Student: The target is a single-stranded DNA-binding protein from Chloroflexales: MSDLCRVLMIGHLSRDLQRRRRDDGVIYGVSTLCAARTLLVAGHPVVATTRLTLEVVGAARVASVAQQFGAGSRVLVEGHLELREATGIERLPLADGTGEVLVRVPRRELVLVVATIFNADPPLPTAEAQRQPAQVWWDEAA

The starting nanobody is: DVQLQASGGGSVQAGGSLRLSCVASQNIFGASASGWYRQVPGSQRERVALINRYFIDYAGSVEGRFTISRDNAKNSIYLQMNNLKPEDSAVYYCRASYNKLYWGQGTQVTVSS

In silico complex, binder last:
């Protein structure tokens, strides 16, 4: 029996792709994919933002994606989700003021593993290109 | 095919202002993500400001002091830099992203105490 996890998202990258290497030597790239939607909440428009860690696996694929896309690029991504376990660090001041203790805390993160990524930018405008005001704030997840 | 030309750098005293300009050879800024990056020797380029069709975003260290803007009729983006500090000294680059990353030449900004 085969299960399926397939995700399509159109959004923008919030950061340039950052190249990394796993302990097994595999090269991958990491960014954040942000998709904003306008919803009605009690009759008021509210912008809802979905943020997912975006992962590109393979040195050649990382180089190709990094050459085409960067922070702010609008992309169509097809891939699958993986739930990754990670560890965060919190700093807690000591009550007597003598310093800090570092505490490891568990974190879980959904990662979108890219199968295919395409440019979703609009066509290059003519001199009379349409301007559409959009008031979308998203935090830069660095 | 698309060329970006950055200008407007210079030397100023702390607390002063400069305005950077970046002109594109084609009408690209209305359909692309655009912005300003800066780099000091020995460091990676860091994003300063980003503008696209939907939003504007600033690095925390410049928020409230710098303003990015776009004039699609002139194929240009600008960075107004107010209340400049010595740590703002860097080479500033404009960038546009449309199917490819396009970089302008750097323009030096130097802020003295």
């Amino acid at each position: 029996m085969s299960d399926l996890c397939r995700v399509l998202m159109i959004g923008h990258l919030s950061r340039d792709l950052q190249r990394r290497r796993r302990d097994d030597g595999v090269i991958y790239g990491v960014s954040t994919l942000c998709a904003a939607r306008t919803l009605l909440v009690a009759g008021h428009p509210v912008v809802a933002t979905t943020r997912l860690t975006l992962e590109v696996v393979g040195a050649a694929r990382v180089a190709s994606v990094a050459q085409q896309f960067g922070a702010g690029s609008r992309v169509l991504v097809e891939g699958h989700l993986e739930l990754r376990e990670a560890t965060g660090i919190e700093r807690l001041p000591l009550a007597d003021g003598t310093g800090e203790v570092l505490v490891r805390v568990p974190r879980r993160e959904l990662v979108l593993v890219v199968a295919t990524i395409f440019n979703a930018d609009p066509p290059l405008p003519t001199a009379e290109a349409q301007r559409q005001p959009a008031q979308v704030w998203w935090d830069e997840a660095a | 095919d698309v060329q970006l030309q950055a200008s407007g750098g210079g030397s100023v005293q702390a607390g002063g202002s400069l305005r950077l300009s970046c002109v594109a050879s084609q009408n690209i800024f209305g359909a692309s993500a655009s912005g300003w990056y800066r780099q000091v020797p020995g460091s990676q380029r860091e994003r300063v400001a980003l503008i696209n069709r939907y939003f504007i975003d600033y690095a925390g260290s410049v928020e409230g002091r710098f303003t990015i803007s776009r004039d699609n009729a002139k194929n240009s983006i600008y960075l107004q830099m107010n209340n400049l500090k010595p740590e703002d000294s860097a080479v500033y680059y404009c960038r546009a992203s449309y199917n490819k990353l396009y970089w302008g030449q750097g323009t030096q900004v130097t802020v003295s105490s």

Tutor: All the structures and outcomes we discuss are computed predictions, not laboratory measurements.

Student: Numbering sequentially along each chain, what do the binder substitutions A33N, D57F and Y98W do?

Tutor: Ala33 rests on target Gly72, and Asp57 has no steady partner. Tyr98, in CDR3, lies along the target's Asp121 to Leu124 loop and hydrogen-bonds to its backbone. This variant ranks far lower, with no reliable placement on the target. Tryptophan lacks tyrosine's hydroxyl, which may matter, but the three effects cannot be separated.

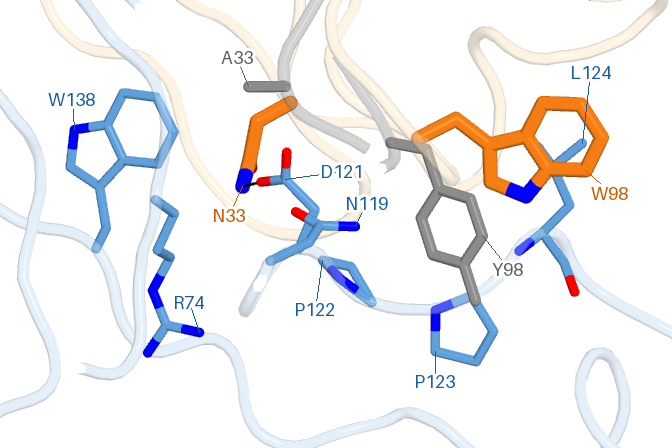
Y98W and A33N near target Arg74 and Asp121 to Leu124, with old side chains gray, new ones orange and target residues blue. Dashes in these pictures mark polar contacts in a single prediction; the text counts only contacts that most of the models share.

Student: What about F55M, R95N and L101F?

Tutor: Phe55 touches target His12, and Leu101 touches target Phe69. Arg95 forms a salt bridge with the target's Asp16 and hydrogen-bonds to its Ala71 backbone. Computed binding drops sharply, and the docking becomes uncertain. Short, neutral asparagine cannot replace the salt bridge, a plausible contributor.

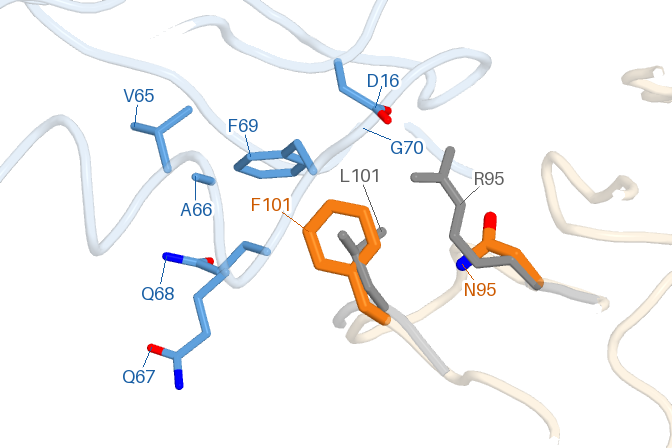
L101F and R95N, overlaid on the baseline pose, near target Asp16 and Phe69.

Student: And Y54T, D57N and Y98L?

Tutor: Tyr54, in CDR2, leans on target Arg74, Asp57 has no lasting contact, and Tyr98 holds the target loop around Pro122. The variant is predicted to bind worse and finds no dependable pose. Leucine offers neither a ring nor a hydroxyl, so it may hold that loop poorly.

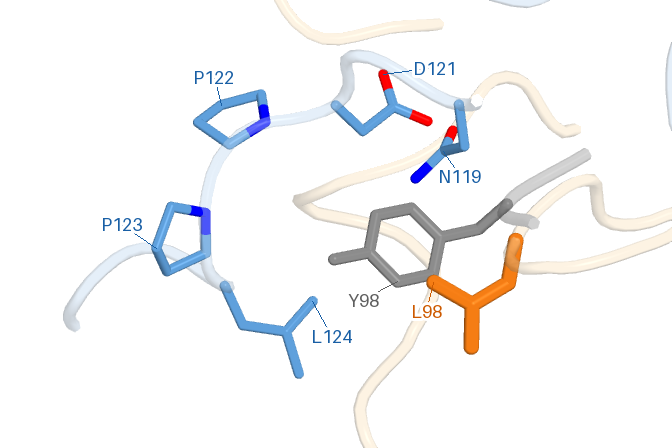
Y98L beside target Asn119 and Asp121 to Leu124.

Student: What does N99G do alone?

Tutor: Asn99, in CDR3, hydrogen-bonds to target Asn119. The ranking is about the same, so the baseline stays. The binder shifts, and the Gly99 backbone bonds to target Gln68 and Asp121, while some packing on target Ala71, Gly72 and Pro122 disappears. The gains and losses may cancel.

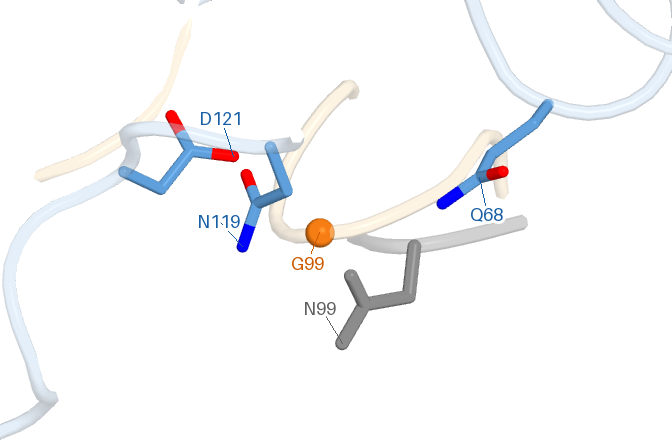
N99G with target Gln68, Asn119 and Asp121.

Student: How do I28V, R53I and K100P fare?

Tutor: Ile28 sits against target Leu124 and Arg53 against target Pro122, while Lys100 grazes target Gln67 and Gln68. The modelled interface deteriorates badly, leaving no clear binding mode. Proline could distort CDR3, though either accompanying substitution could also be responsible.

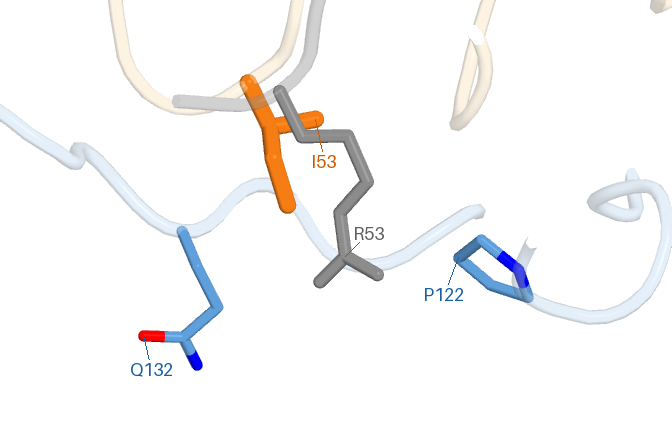
R53I, overlaid on the baseline pose, near target Pro122 and Gln132.

Student: What happens with S97D?

Tutor: Ser97, in CDR3, hydrogen-bonds to target Ser73. This substitution alone is expected to reduce affinity greatly, and no trustworthy pose emerges. Aspartate is larger and charged, so it probably fits poorly so close to the target's backbone around Gly70.

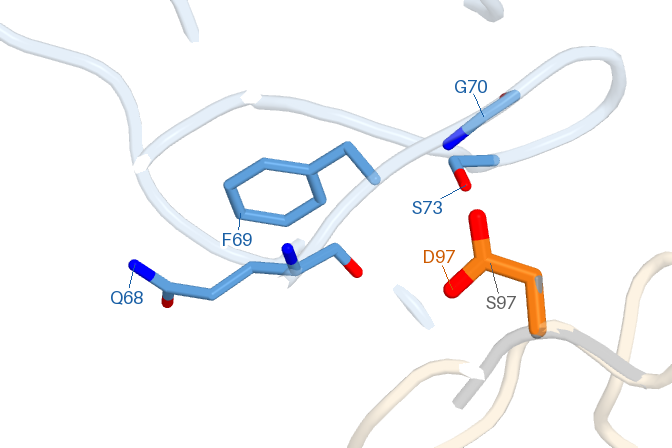
S97D, overlaid on the baseline pose, near target Gln68 to Gly70 and Ser73.

Student: What about R53L, I56P and Y98R?

Tutor: Arg53 meets target Pro122, Tyr98 lines the same loop, and Ile56 has no regular partner. The variant ranks lower. Leu53 keeps its contact, and Arg98 gains a salt bridge with target Asp121, but the hydrogen bond to target Leu124 goes, as does some packing by binder Ile28, Arg47 and Leu50. The new charge pair apparently cannot make up for the rest.

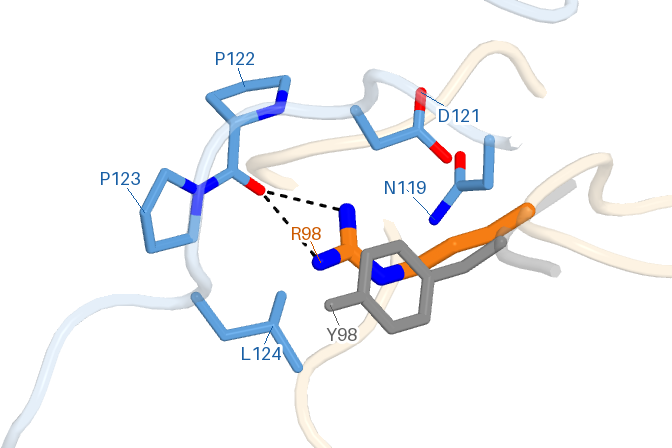
Y98R beside target Asp121 to Leu124.

Student: And I28Y, A31F and K100Q?

Tutor: In CDR1, Ile28 touches target Leu124 and Ala31 skims the surrounding loop; Lys100 brushes target Gln67 and Gln68. Computed binding is essentially unchanged, and the baseline stays. In a shifted pose, both new rings meet target Leu124, Phe31 also reaches target Pro125, and Gln100 remains marginal. This edge seems to accept bulk without rewarding it.

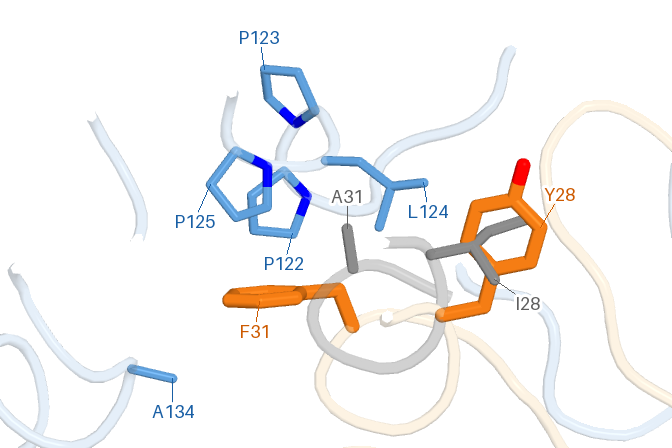
A31F and I28Y near target Pro122 to Pro125.

Student: What comes of F55N, R95P and L101Q?

Tutor: Phe55 contacts target His12, Arg95 holds target Asp16 and Ala71, and Leu101 meets target Phe69. The variant is predicted to bind far worse and cannot be placed confidently. Proline removes the charge and constrains the backbone, while the other substitutions make hydrophobic contacts polar. Any of these could contribute.

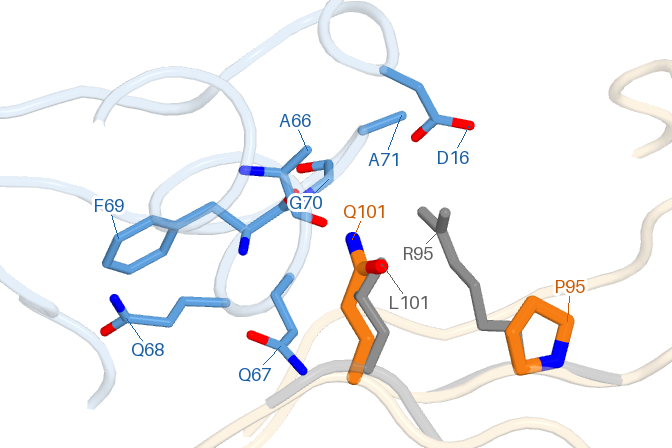
L101Q and R95P, overlaid on the baseline pose, near target Asp16, Phe69 and Ala71.

Student: How about A33S, S97A and N99G?

Tutor: Ala33 rests on target Gly72, while Ser97 and Asn99 hydrogen-bond to target Ser73 and Asn119, respectively. The modelled interface improves, and all three enter the baseline. Ser33 keeps its contact, Ala97 only grazes the target, and the Gly99 backbone bonds to target Asp121. The binder shifts, giving Leu101 a backbone-to-backbone hydrogen bond with target Gln68, while binder Arg47 and Leu50 lose contacts. Small residues may let CDR3 settle closer. Since N99G alone makes little difference, at least one companion probably matters.

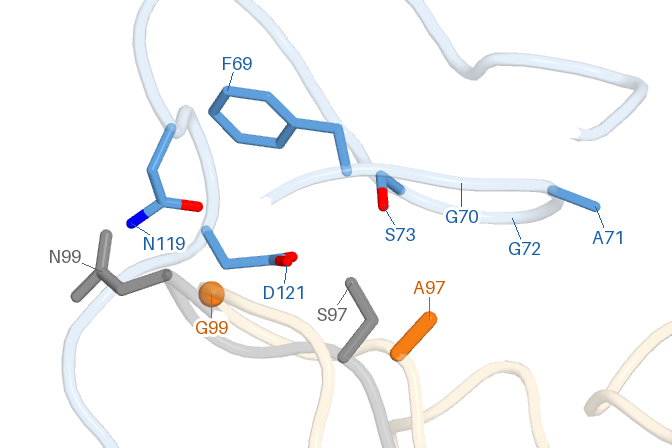
S97A and N99G with target Phe69 to Ser73, Asn119 and Asp121.

Student: From that baseline, what do R95G, Y98G and L101I do?

Tutor: Arg95 pairs with target Asp16, Tyr98 covers target Asp121, Pro122 and Leu124, and Leu101 now lies along target Gln68 to Gly70. Computed binding falls steeply, with no convincing pose. The glycines strip away two large contacting side chains and may also loosen CDR3.

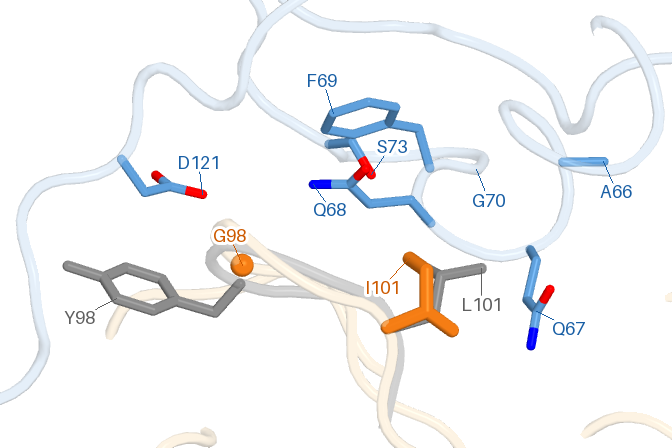
L101I and Y98G, overlaid on the baseline pose, near target Gln68 to Gly70 and Asp121.

Student: And Q26Y with R95G and L101I?

Tutor: Gln26 just reaches target Leu124, while Arg95 and Leu101 hold target Asp16 and Gln68 to Ala71. This variant ranks far lower, and its placement is unresolved. Keeping Tyr98 is therefore not enough. The lost salt bridge is a suspect, but so is the isoleucine.

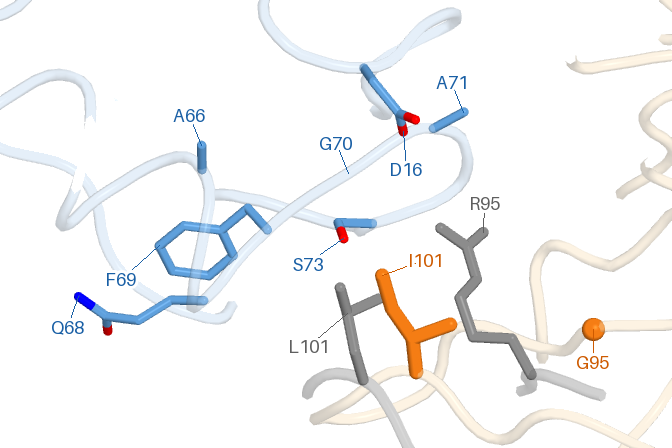
L101I and R95G near target Asp16 and Gln68 to Ala71.

Student: What does N27H change?

Tutor: Asn27, in CDR1, lightly touches target Leu124 and Gln130. Predicted affinity holds about level, so the baseline keeps asparagine. His27 lies against target Gln130, but this peripheral contact seems to add little.

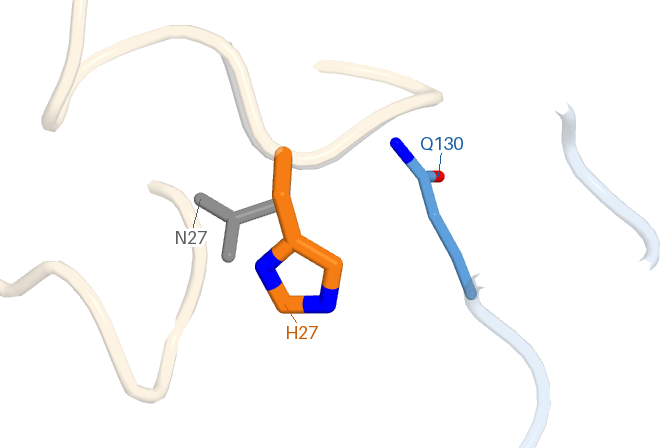
N27H beside target Gln130.

Student: What about A31S, I56T and L101I?

Tutor: Ala31 and Ile56 have no steady contacts, whereas Leu101 lies along target Gln68 to Gly70. The variant is predicted to bind much worse. Ser31 and Thr56 stay unengaged, and Ile101 keeps only target Phe69, losing the backbone bond. Binder Tyr54 gains contact with target Ala36, while binder Tyr37 loses its packing against target Asp16. Isoleucine branches next to the backbone and may spoil the close fit, making it the likeliest cause, though it is not isolated.

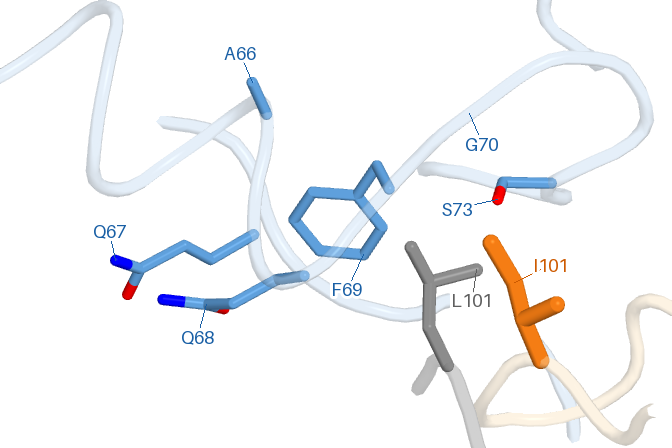
L101I beside target Ala66 to Gly70 and Ser73.

Student: And Y54R?

Tutor: In this baseline, Tyr54 has no consistent target contact. The substitution is expected to enhance affinity and is carried forward. Arg54 just reaches target Asp139 and Glu140, and binder Asn27 gains a backbone hydrogen bond to target Gln130. Attraction to the target's acidic tail is a reasonable inference, although no salt bridge appears.

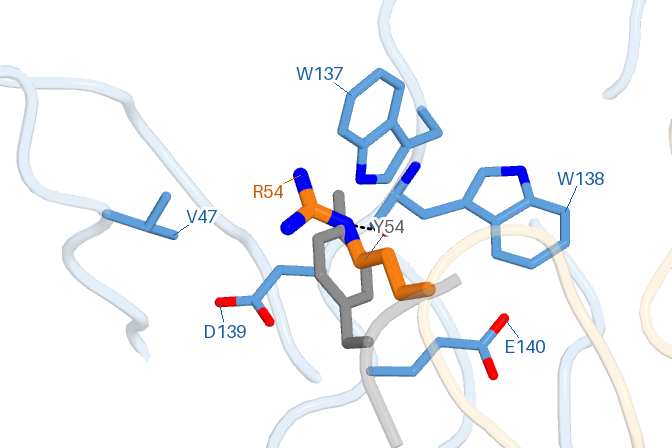
Y54R near target Val47 and Trp137 to Glu140.

Student: How do N52D, Y98P and G99T fare?

Tutor: Asn52 has no steady partner, Tyr98 lines the target loop at Pro122, and Gly99 bonds to target Asp121. The modelled interface deteriorates severely, with no reliable pose. Proline and threonine may deny CDR3 its shape as well as its aromatic contact.

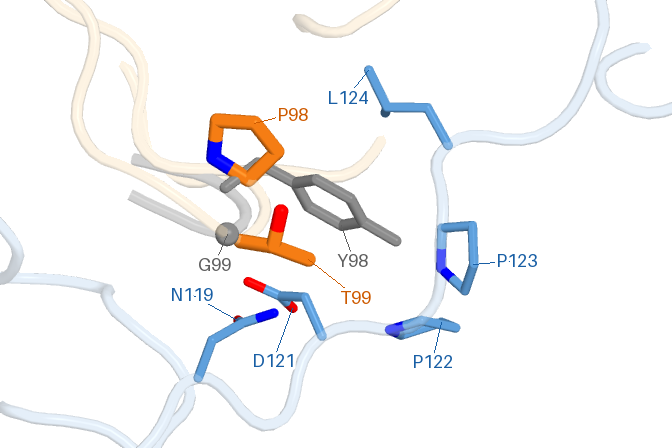
Y98P and G99T, overlaid on the baseline pose, near target Asp121 to Leu124.

Student: What about N52L, R54M and G99H?

Tutor: Asn52 is unengaged, Arg54 brushes the target's acidic tail, and Gly99 bonds to target Asp121. Computed binding goes far down, and the docking is unclear. Methionine removes the positive charge and histidine may crowd the loop, but their shares are unknown.

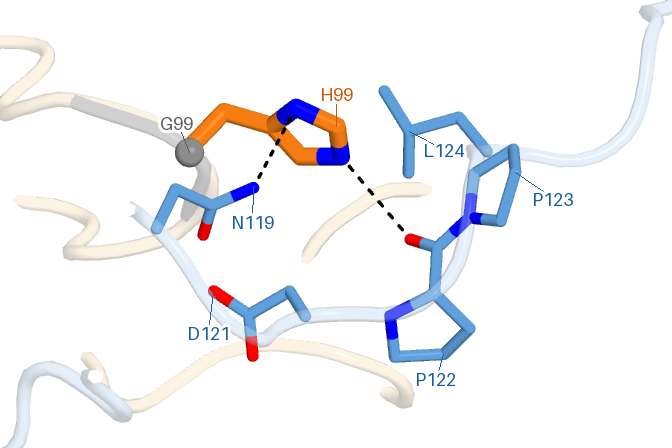
G99H near target Asn119 and Asp121 to Leu124.

Student: Which design ranks highest overall?

Tutor: The one carrying A33S, Y54R, S97A and N99G. It ranks far above the start, with moderate confidence in its predicted interface. Its sequence is: DVQLQASGGGSVQAGGSLRLSCVASQNIFGASSSGWYRQVPGSQRERVALINRRFIDYAGSVEGRFTISRDNAKNSIYLQMNNLKPEDSAVYYCRAAYGKLYWGQGTQVTVSS

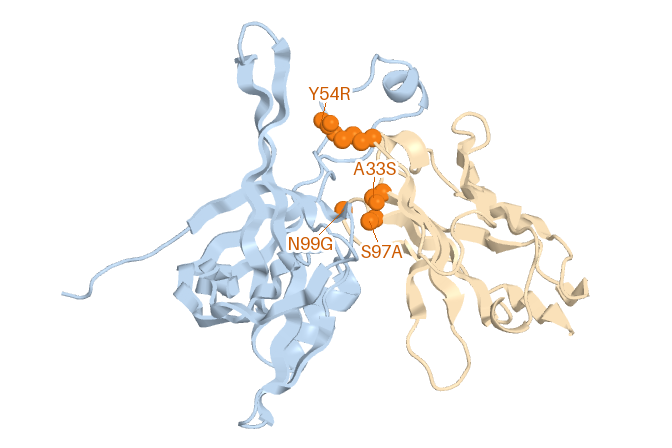
The whole final complex, with the target pale blue, the binder pale orange and the substituted side chains as orange spheres.

Student: So what does this target want from a binder?

Tutor: The predictions favor an interface carried by CDR3. Positively charged Arg95, helped by framework Tyr37, holds target Asp16. Tyr98 supplies a ring and a hydrogen bond to the target loop around Pro122, and Leu101 fits along target Gln68 to Gly70. These CDR3 residues change only alongside others, so their individual importance is inferred.

Around them, the predictions favor small residues at binder positions 33, 97 and 99 in combination, a hydrophobic contact from 28 to target Leu124, and arginine at 54 near the acidic tail. They argue against aspartate at 97 and, less directly, against isoleucine at 101, proline in CDR3, and replacing Arg95 or Tyr98. Extra aromatic bulk in CDR1 brings no evident predicted gain.